Student: The target is a cyclic-phosphate processing Receiver domain-containing protein, with this sequence: MKVFLDDERATPEGWVRTYWPEEVIALLENGQVTELSLDHDLGDDAHGTGYTVLLWLEEQVATRGFVPPLLKVHSANSSARVKMEAAIASIARLAGRMG

The starting nanobody is: EVQLVESGGGVVQPGGSLRLSCAASGFTISDYTMYWYRQAAGIERELIASIKEDGFIIYVDSVKGRFTISRDNSENTMYLQMNSLRAEDTGLYYCAAIRLYGGRKYEYWGQGTLVTVSS

Backbone model:
Amino acid sequence: MKVFLDDERATPEGWVRTYWPEEVIALLENGQVTELSLDHDLGDDAHGTGYTVLLWLEEQVATRGFVPPLLKVHSANSSARVKMEAAIASIARLAGRMG
Amino acid sequence: EVQLVESGGGVVQPGGSLRLSCAASGFTISDYTMYWYRQAAGIERELIASIKEDGFIIYVDSVKGRFTISRDNSENTMYLQMNSLRAEDTGLYYCAAIRLYGGRKYEYWGQGTLVTVSS
């Protein structure tokens, strides 16, 4: 399935909408996510951001050999986009080392 | 006035069952993603389950096979059937409802109902 994490933009056709990181993580743990597109700002940074998901993924890839989905960022927040893209590159390097 | 009101919490022994209800007023749940969260003392609240307006369901691994989320749009109520309860299920259970409409997020939370699992 293709998963979309956002609290403002319309869900693209054929994608599953999520509002918070814990929903995405629950879906990732089910093993059926093939593609994931992340906003950063979800309306309450104390509840989490799109970066929260990437940190979780990085840990799972590094510690358990988790196979990440195709990862995309669709945030308009330019500083957040930079750190999220760096995390995606790190996840790709870790996934290449593990397998 | 918009409200979500949880009910059905109580004290139960390990292995027991409870059914929680989340009754909505001031809006219809049919267009909302509905959620159950729980919060144990001193811990951040955690997702338990969600059910989308189209019926798509998410469970966290810790409750799969034991808990069942459902919605009844005609009663404007969401339910959580909790079976095989464990001490770690103790906590305050909240329901929430979220939708996007007209580019705006509508988000409502209940006040919670207490579930205590103890021998």

How does it sit on the target?

Tutor: The structures and outcomes here are computed predictions, judged at the interface, and none is measured. Numbering runs sequentially along each chain, without an antibody scheme.

The nanobody covers an acidic surface with hydrophobic patches. In CDR3, Ile98 and Leu100 rest against target Tyr19, while Lys105 forms a salt bridge with target Asp7. In CDR2, Lys52 hydrogen-bonds to the backbone of target Arg17, and Phe56 and Ile58 meet target Leu27. Tyr35 in CDR1 and Tyr37 in the framework hydrogen-bond to the target's helical Glu23 and Glu22, respectively.

Student: What does K52F in CDR2 do?

Tutor: The modelled interface deteriorates sharply, and the mutant has no reliable pose. Phenylalanine cannot make lysine's hydrogen bond to the backbone of target Arg17, which may matter when nothing else supplies it.

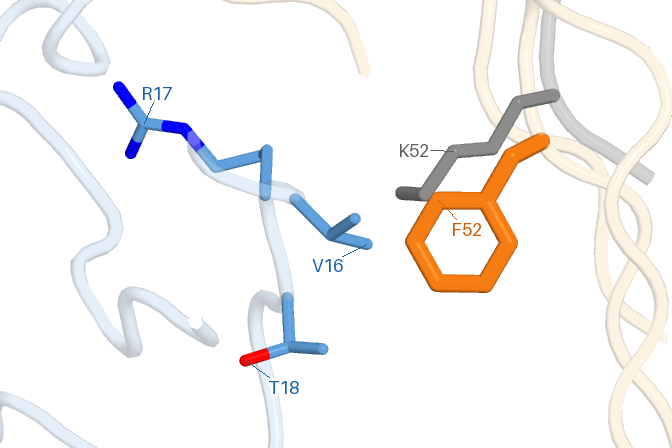
K52F, with the old side chain in gray, the new one in orange, and target Val16, Arg17 and Thr18 in blue. Dashes in these pictures mark polar contacts in a single prediction; the text follows the consensus of the predictions, so the two can differ.

Student: What about T33R in CDR1 with R99T in CDR3?

Tutor: The modelled interface deteriorates badly. Both original residues only graze target Tyr19, and the mutant cannot be placed with confidence, so the contacts do not explain the loss.

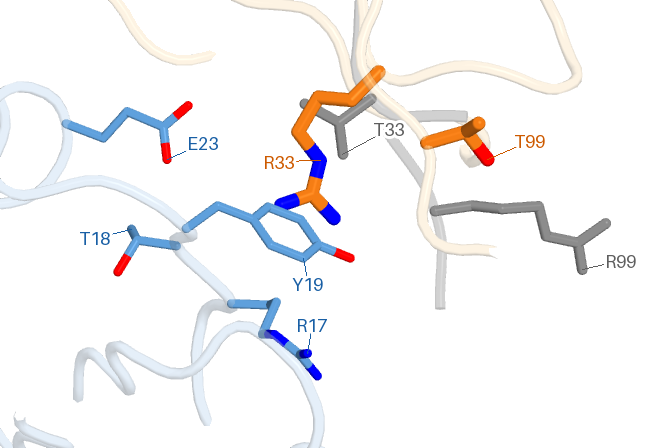
T33R and R99T beside target Arg17, Tyr19 and Glu23.

Student: And Y35I with K105G?

Tutor: The modelled interface deteriorates greatly, leaving the pose uncertain. Isoleucine lacks the hydroxyl that bonds to target Glu23, and glycine cannot form the salt bridge to target Asp7. Either loss could be responsible.

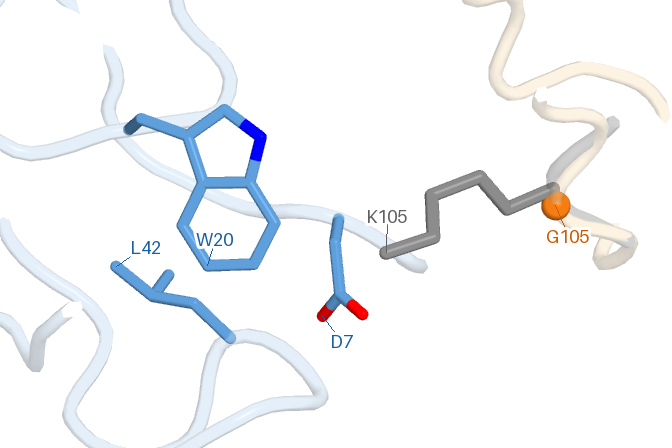
K105G, overlaid on the parent's pose, with target Asp7, Trp20 and Leu42.

Student: What happens with T33R, K52F, F56L and Y106K, spread over all three CDRs?

Tutor: The modelled interface improves, and this mutant becomes the parent sequence. Binder Arg33 takes over the hydrogen bond to the target's Arg17 backbone, lies against its Tyr19 and forms a salt bridge with its Glu23. That plausibly frees binder Phe52 to cover target Val16.

Binder Leu56 makes less contact than phenylalanine, and position 106 makes no steady contact either way. Binder Tyr37 trades target Glu22 for His47, while binder Ile58 gains target Glu23 and Ala26. Arg33 and Phe52 seem to work as a pair, though four simultaneous mutations cannot prove it.

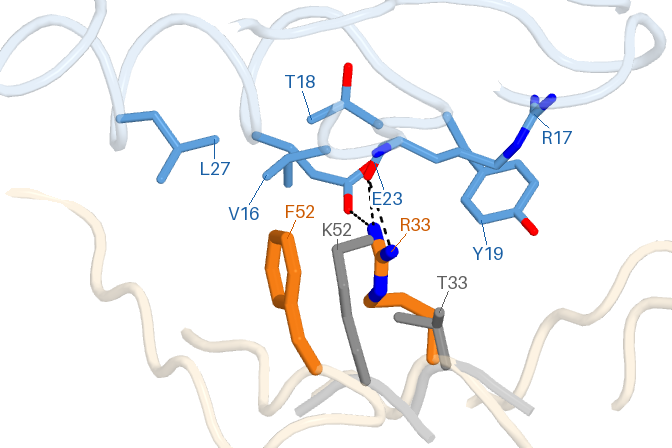
K52F and T33R with target Val16, Arg17, Tyr19 and Glu23.

Student: How does G103Y in CDR3 fare?

Tutor: The modelled interface deteriorates. Tyrosine, like glycine, only brushes target Glu8, and binder Lys105 loses its packing against target Asp7. The loop may need glycine's flexibility or small size.

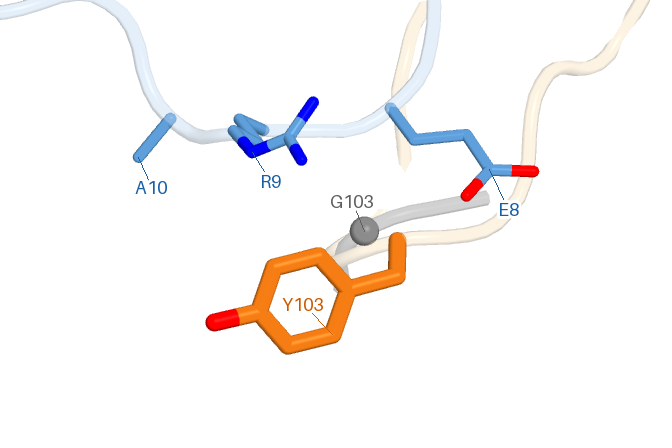
G103Y near target Glu8, Arg9 and Ala10.

Student: And G103K together with S50D in CDR2?

Tutor: Here the modelled interface deteriorates severely, with no dependable pose. Binder Ser50 lies at the edge of target Glu23, so aspartate there may be repelled. Lysine might suit target Glu8, but it also costs the loop a glycine.

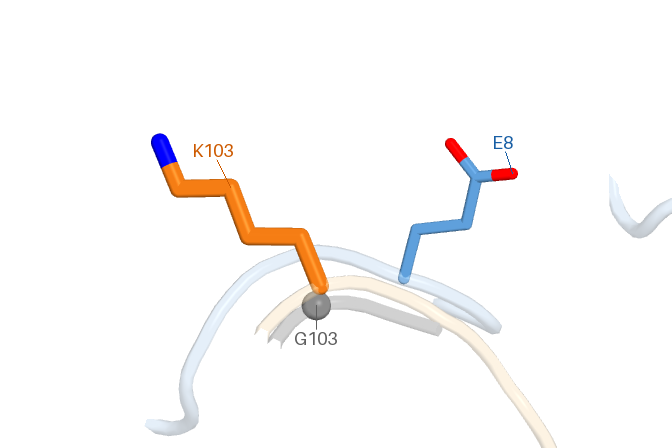
G103K beside target Glu8.

Student: What about R33I with I98L?

Tutor: The modelled interface deteriorates steeply, and no clear pose emerges. Both original residues touch target Tyr19. Leucine keeps binder position 98 hydrophobic, whereas isoleucine at 33 gives up a hydrogen bond and a salt bridge, making it the likelier cause.

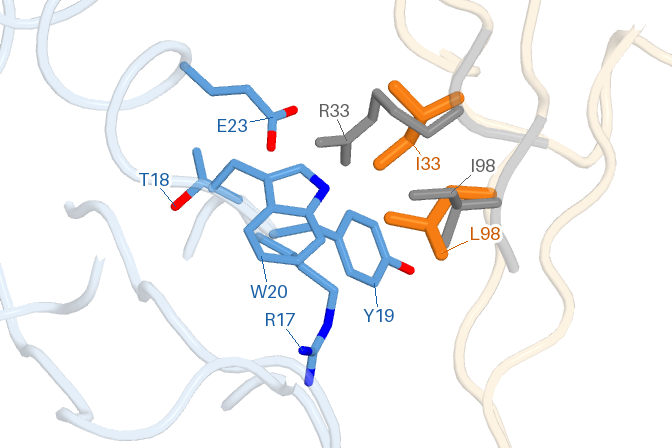
R33I and I98L, overlaid on the parent's pose, with target Arg17, Tyr19, Trp20 and Glu23.

Student: What do Y35F, I98V, R99I and K105F do together?

Tutor: The modelled interface deteriorates heavily, and the placement is unreliable. The two phenylalanines remove polar links to target Glu23 and Asp7, while valine offers target Tyr19 less surface. Nonpolar groups are probably poor partners for these carboxylates, though no single mutation is isolated.

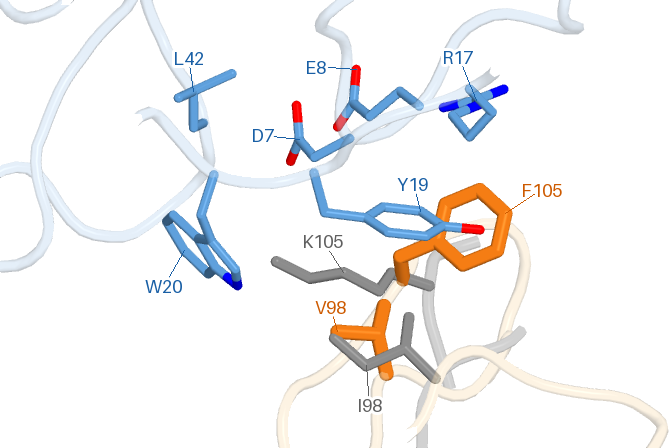
K105F and I98V with target Asp7, Tyr19, Trp20 and Leu42.

Student: And R33I paired with D54N in CDR2?

Tutor: Again the modelled interface deteriorates sharply, without a trustworthy pose. Binder Asp54 has no steady target contact, so suspicion falls on losing arginine's bonds to target Arg17 and Glu23.

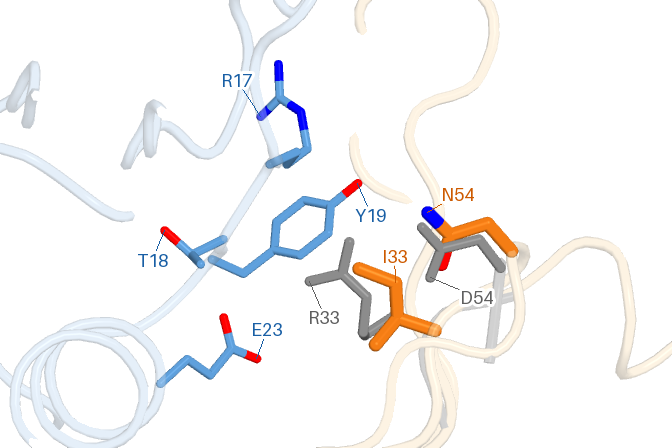
R33I and D54N with target Arg17, Tyr19 and Glu23.

Student: What if R33I comes with F52K, Y101A and K106Y?

Tutor: The modelled interface deteriorates greatly, although a pose survives. Binder Lys52 bonds to the target's Arg17 backbone and pairs with its Glu23, while binder Ile33 simply leans on target Arg17 and Tyr19. The phenylalanine contact with target Val16 disappears, as does binder Ile58's with Glu23. CDR3 positions 101 and 106 have no lasting contacts. Lysine appears to cover arginine's polar role without matching the Arg33 and Phe52 combination.

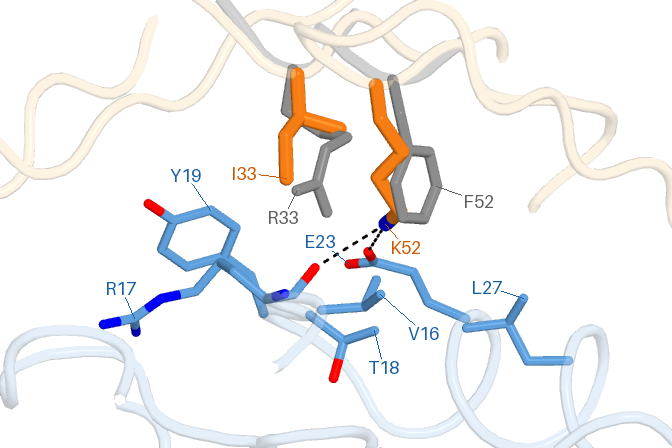
F52K and R33I with target Val16, Arg17, Tyr19 and Glu23.

Student: What does I58Y in CDR2 do alone?

Tutor: The modelled interface deteriorates drastically, and the pose becomes uncertain. Isoleucine fits against Glu23, Ala26 and Leu27 on the target's helix, where a long aromatic side chain probably lacks room.

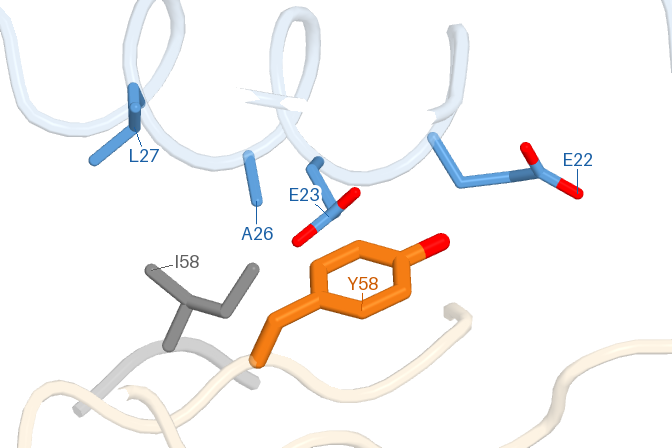
I58Y beside target Glu22, Glu23, Ala26 and Leu27.

Student: How about R33Y, S50F, I98F and R99K?

Tutor: The modelled interface deteriorates by a wide margin, with no convincing placement. The salt bridge to target Glu23 is removed, and three new rings may crowd the area around target Tyr19 and Glu23.

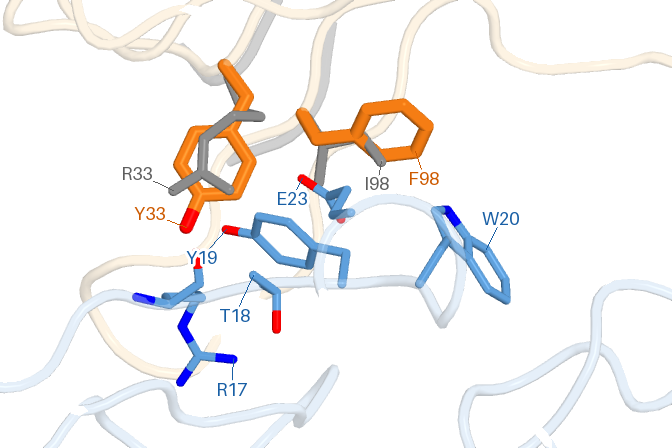
R33Y and I98F, overlaid on the parent's pose, with target Tyr19, Trp20 and Glu23.

Student: And I98L with R99T, both in CDR3?

Tutor: The modelled interface improves, so both mutations join the parent sequence. Binder Leu98 keeps the contact with target Tyr19 and also reaches Trp20, while binder Thr99 only grazes Tyr19, as arginine does. Leucine's different branching may suit these rings, but the credit cannot be divided. Both mutations appear in earlier losing mutants, so a poor combination does not condemn every member.

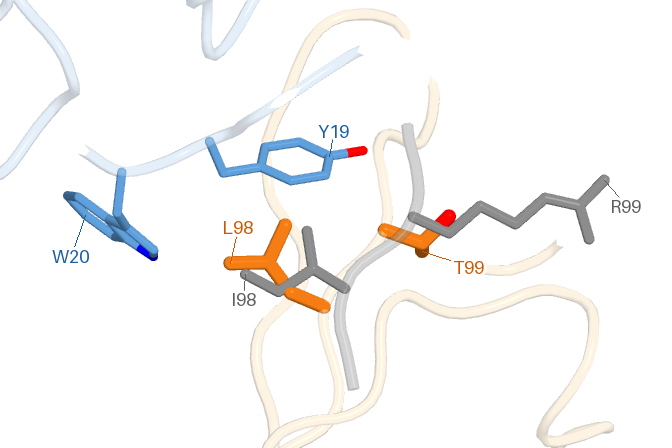
I98L and R99T beside target Tyr19 and Trp20.

Student: What comes of R33T with L98D?

Tutor: The modelled interface deteriorates severely and has no settled pose. Threonine cannot replace arginine's salt bridge to target Glu23, and aspartate brings negative charge to target Tyr19 and Trp20 on an already acidic surface. Both changes probably hurt.

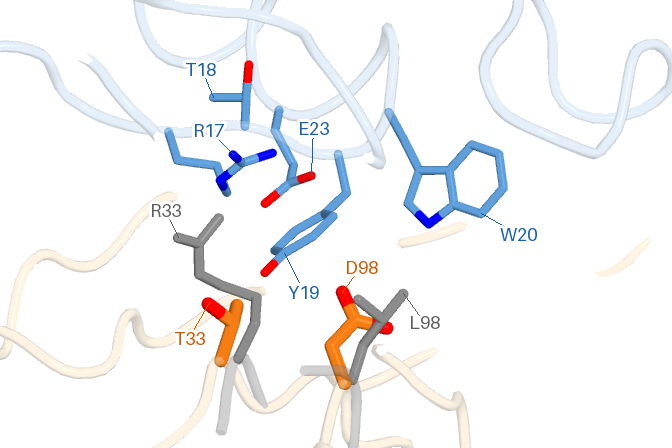
L98D and R33T, overlaid on the parent's pose, with target Tyr19, Trp20 and Glu23.

Student: And L98I with K105Y?

Tutor: The modelled interface deteriorates badly, leaving the placement in doubt. Isoleucine at binder position 98 supports a pose in earlier parents, which points toward K105Y. Tyrosine lacks the charge to pair with target Asp7 and may also miss the hydrogen bond to the target's Leu42 backbone.

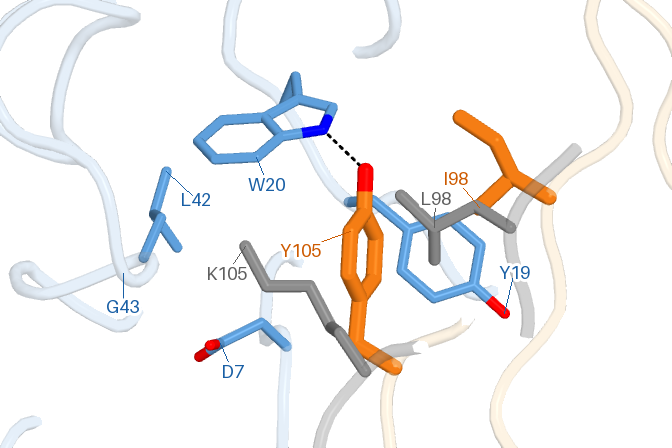
K105Y and L98I with target Asp7, Tyr19, Trp20 and Leu42.

Student: What does Y101S in CDR3 do?

Tutor: The modelled interface is essentially unchanged, and the parent sequence keeps tyrosine. Neither side chain has a steady contact with the target.

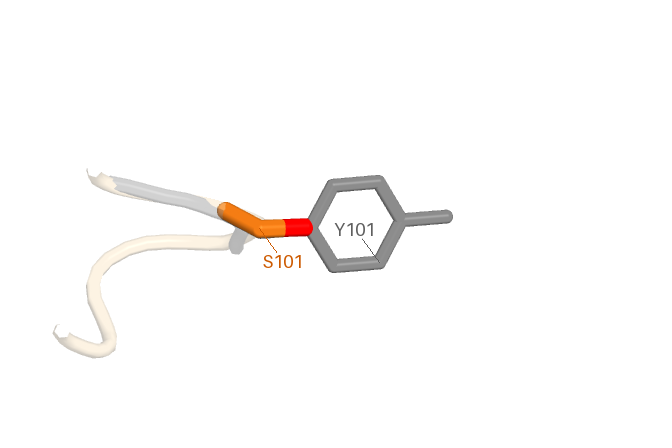
Y101S in the binder.

Student: And I57T in CDR2?

Tutor: The modelled interface improves, and the mutation is kept. Neither residue steadily touches the target, so the effect is presumably indirect. Binder Leu47, Phe52 and Val60 gain contacts with target Trp20, Thr18 and Glu22, respectively, while binder Leu100 loses target Asp7. The contacts do not show why threonine brings this shift.

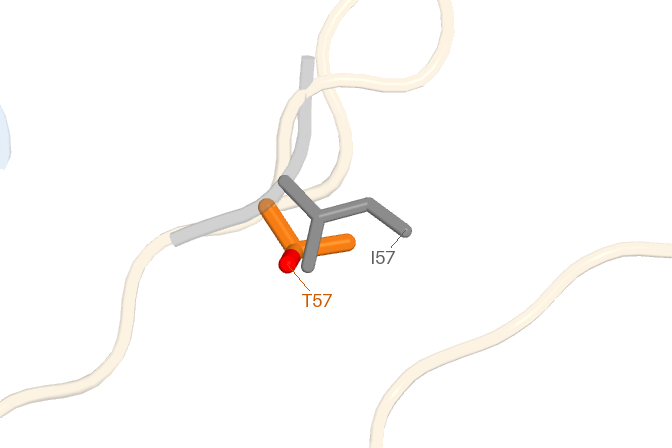
I57T in the binder.

Student: Which design is best overall?

Tutor: The one carrying T33R, K52F, F56L, I57T, I98L, R99T and Y106K. Its modelled interface improves greatly over the start and is predicted with confidence. Its sequence is: EVQLVESGGGVVQPGGSLRLSCAASGFTISDYRMYWYRQAAGIERELIASIFEDGLTIYVDSVKGRFTISRDNSENTMYLQMNSLRAEDTGLYYCAALTLYGGRKKEYWGQGTLVTVSS

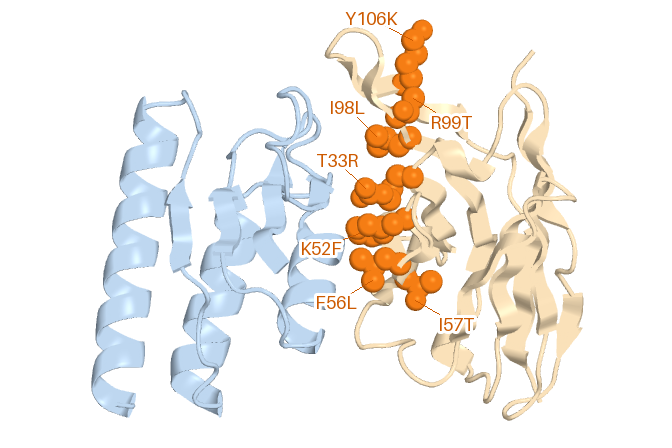
The final complex, with the target in pale blue, the binder in pale orange and side chains that differ from the start as orange spheres.

Student: So what does this target want from a binder?

Tutor: The predictions favor well-placed positive charges around a hydrophobic center. Binder Arg33 and Lys105 each pair with a target carboxylate, Glu23 and Asp7 respectively, and each also hydrogen-bonds to the target's backbone. Binder Tyr35 adds a hydrogen bond to Glu23.

For packing, they favor binder Leu98 and Leu100 on target Tyr19, and binder Ile58 against the target's helix. Binder Phe52 covers target Val16, Thr18 and Leu27, but holds a confident pose only alongside Arg33. Threonine is favored at binder position 57, apparently indirectly, while position 101 tolerates serine.

The predictions argue against tyrosine at binder positions 58 and 103. Less directly, since the evidence comes from combined mutations, they argue against acidic residues at 50 or 98 and against removing the charges at 33 and 105 or the hydroxyl at 35.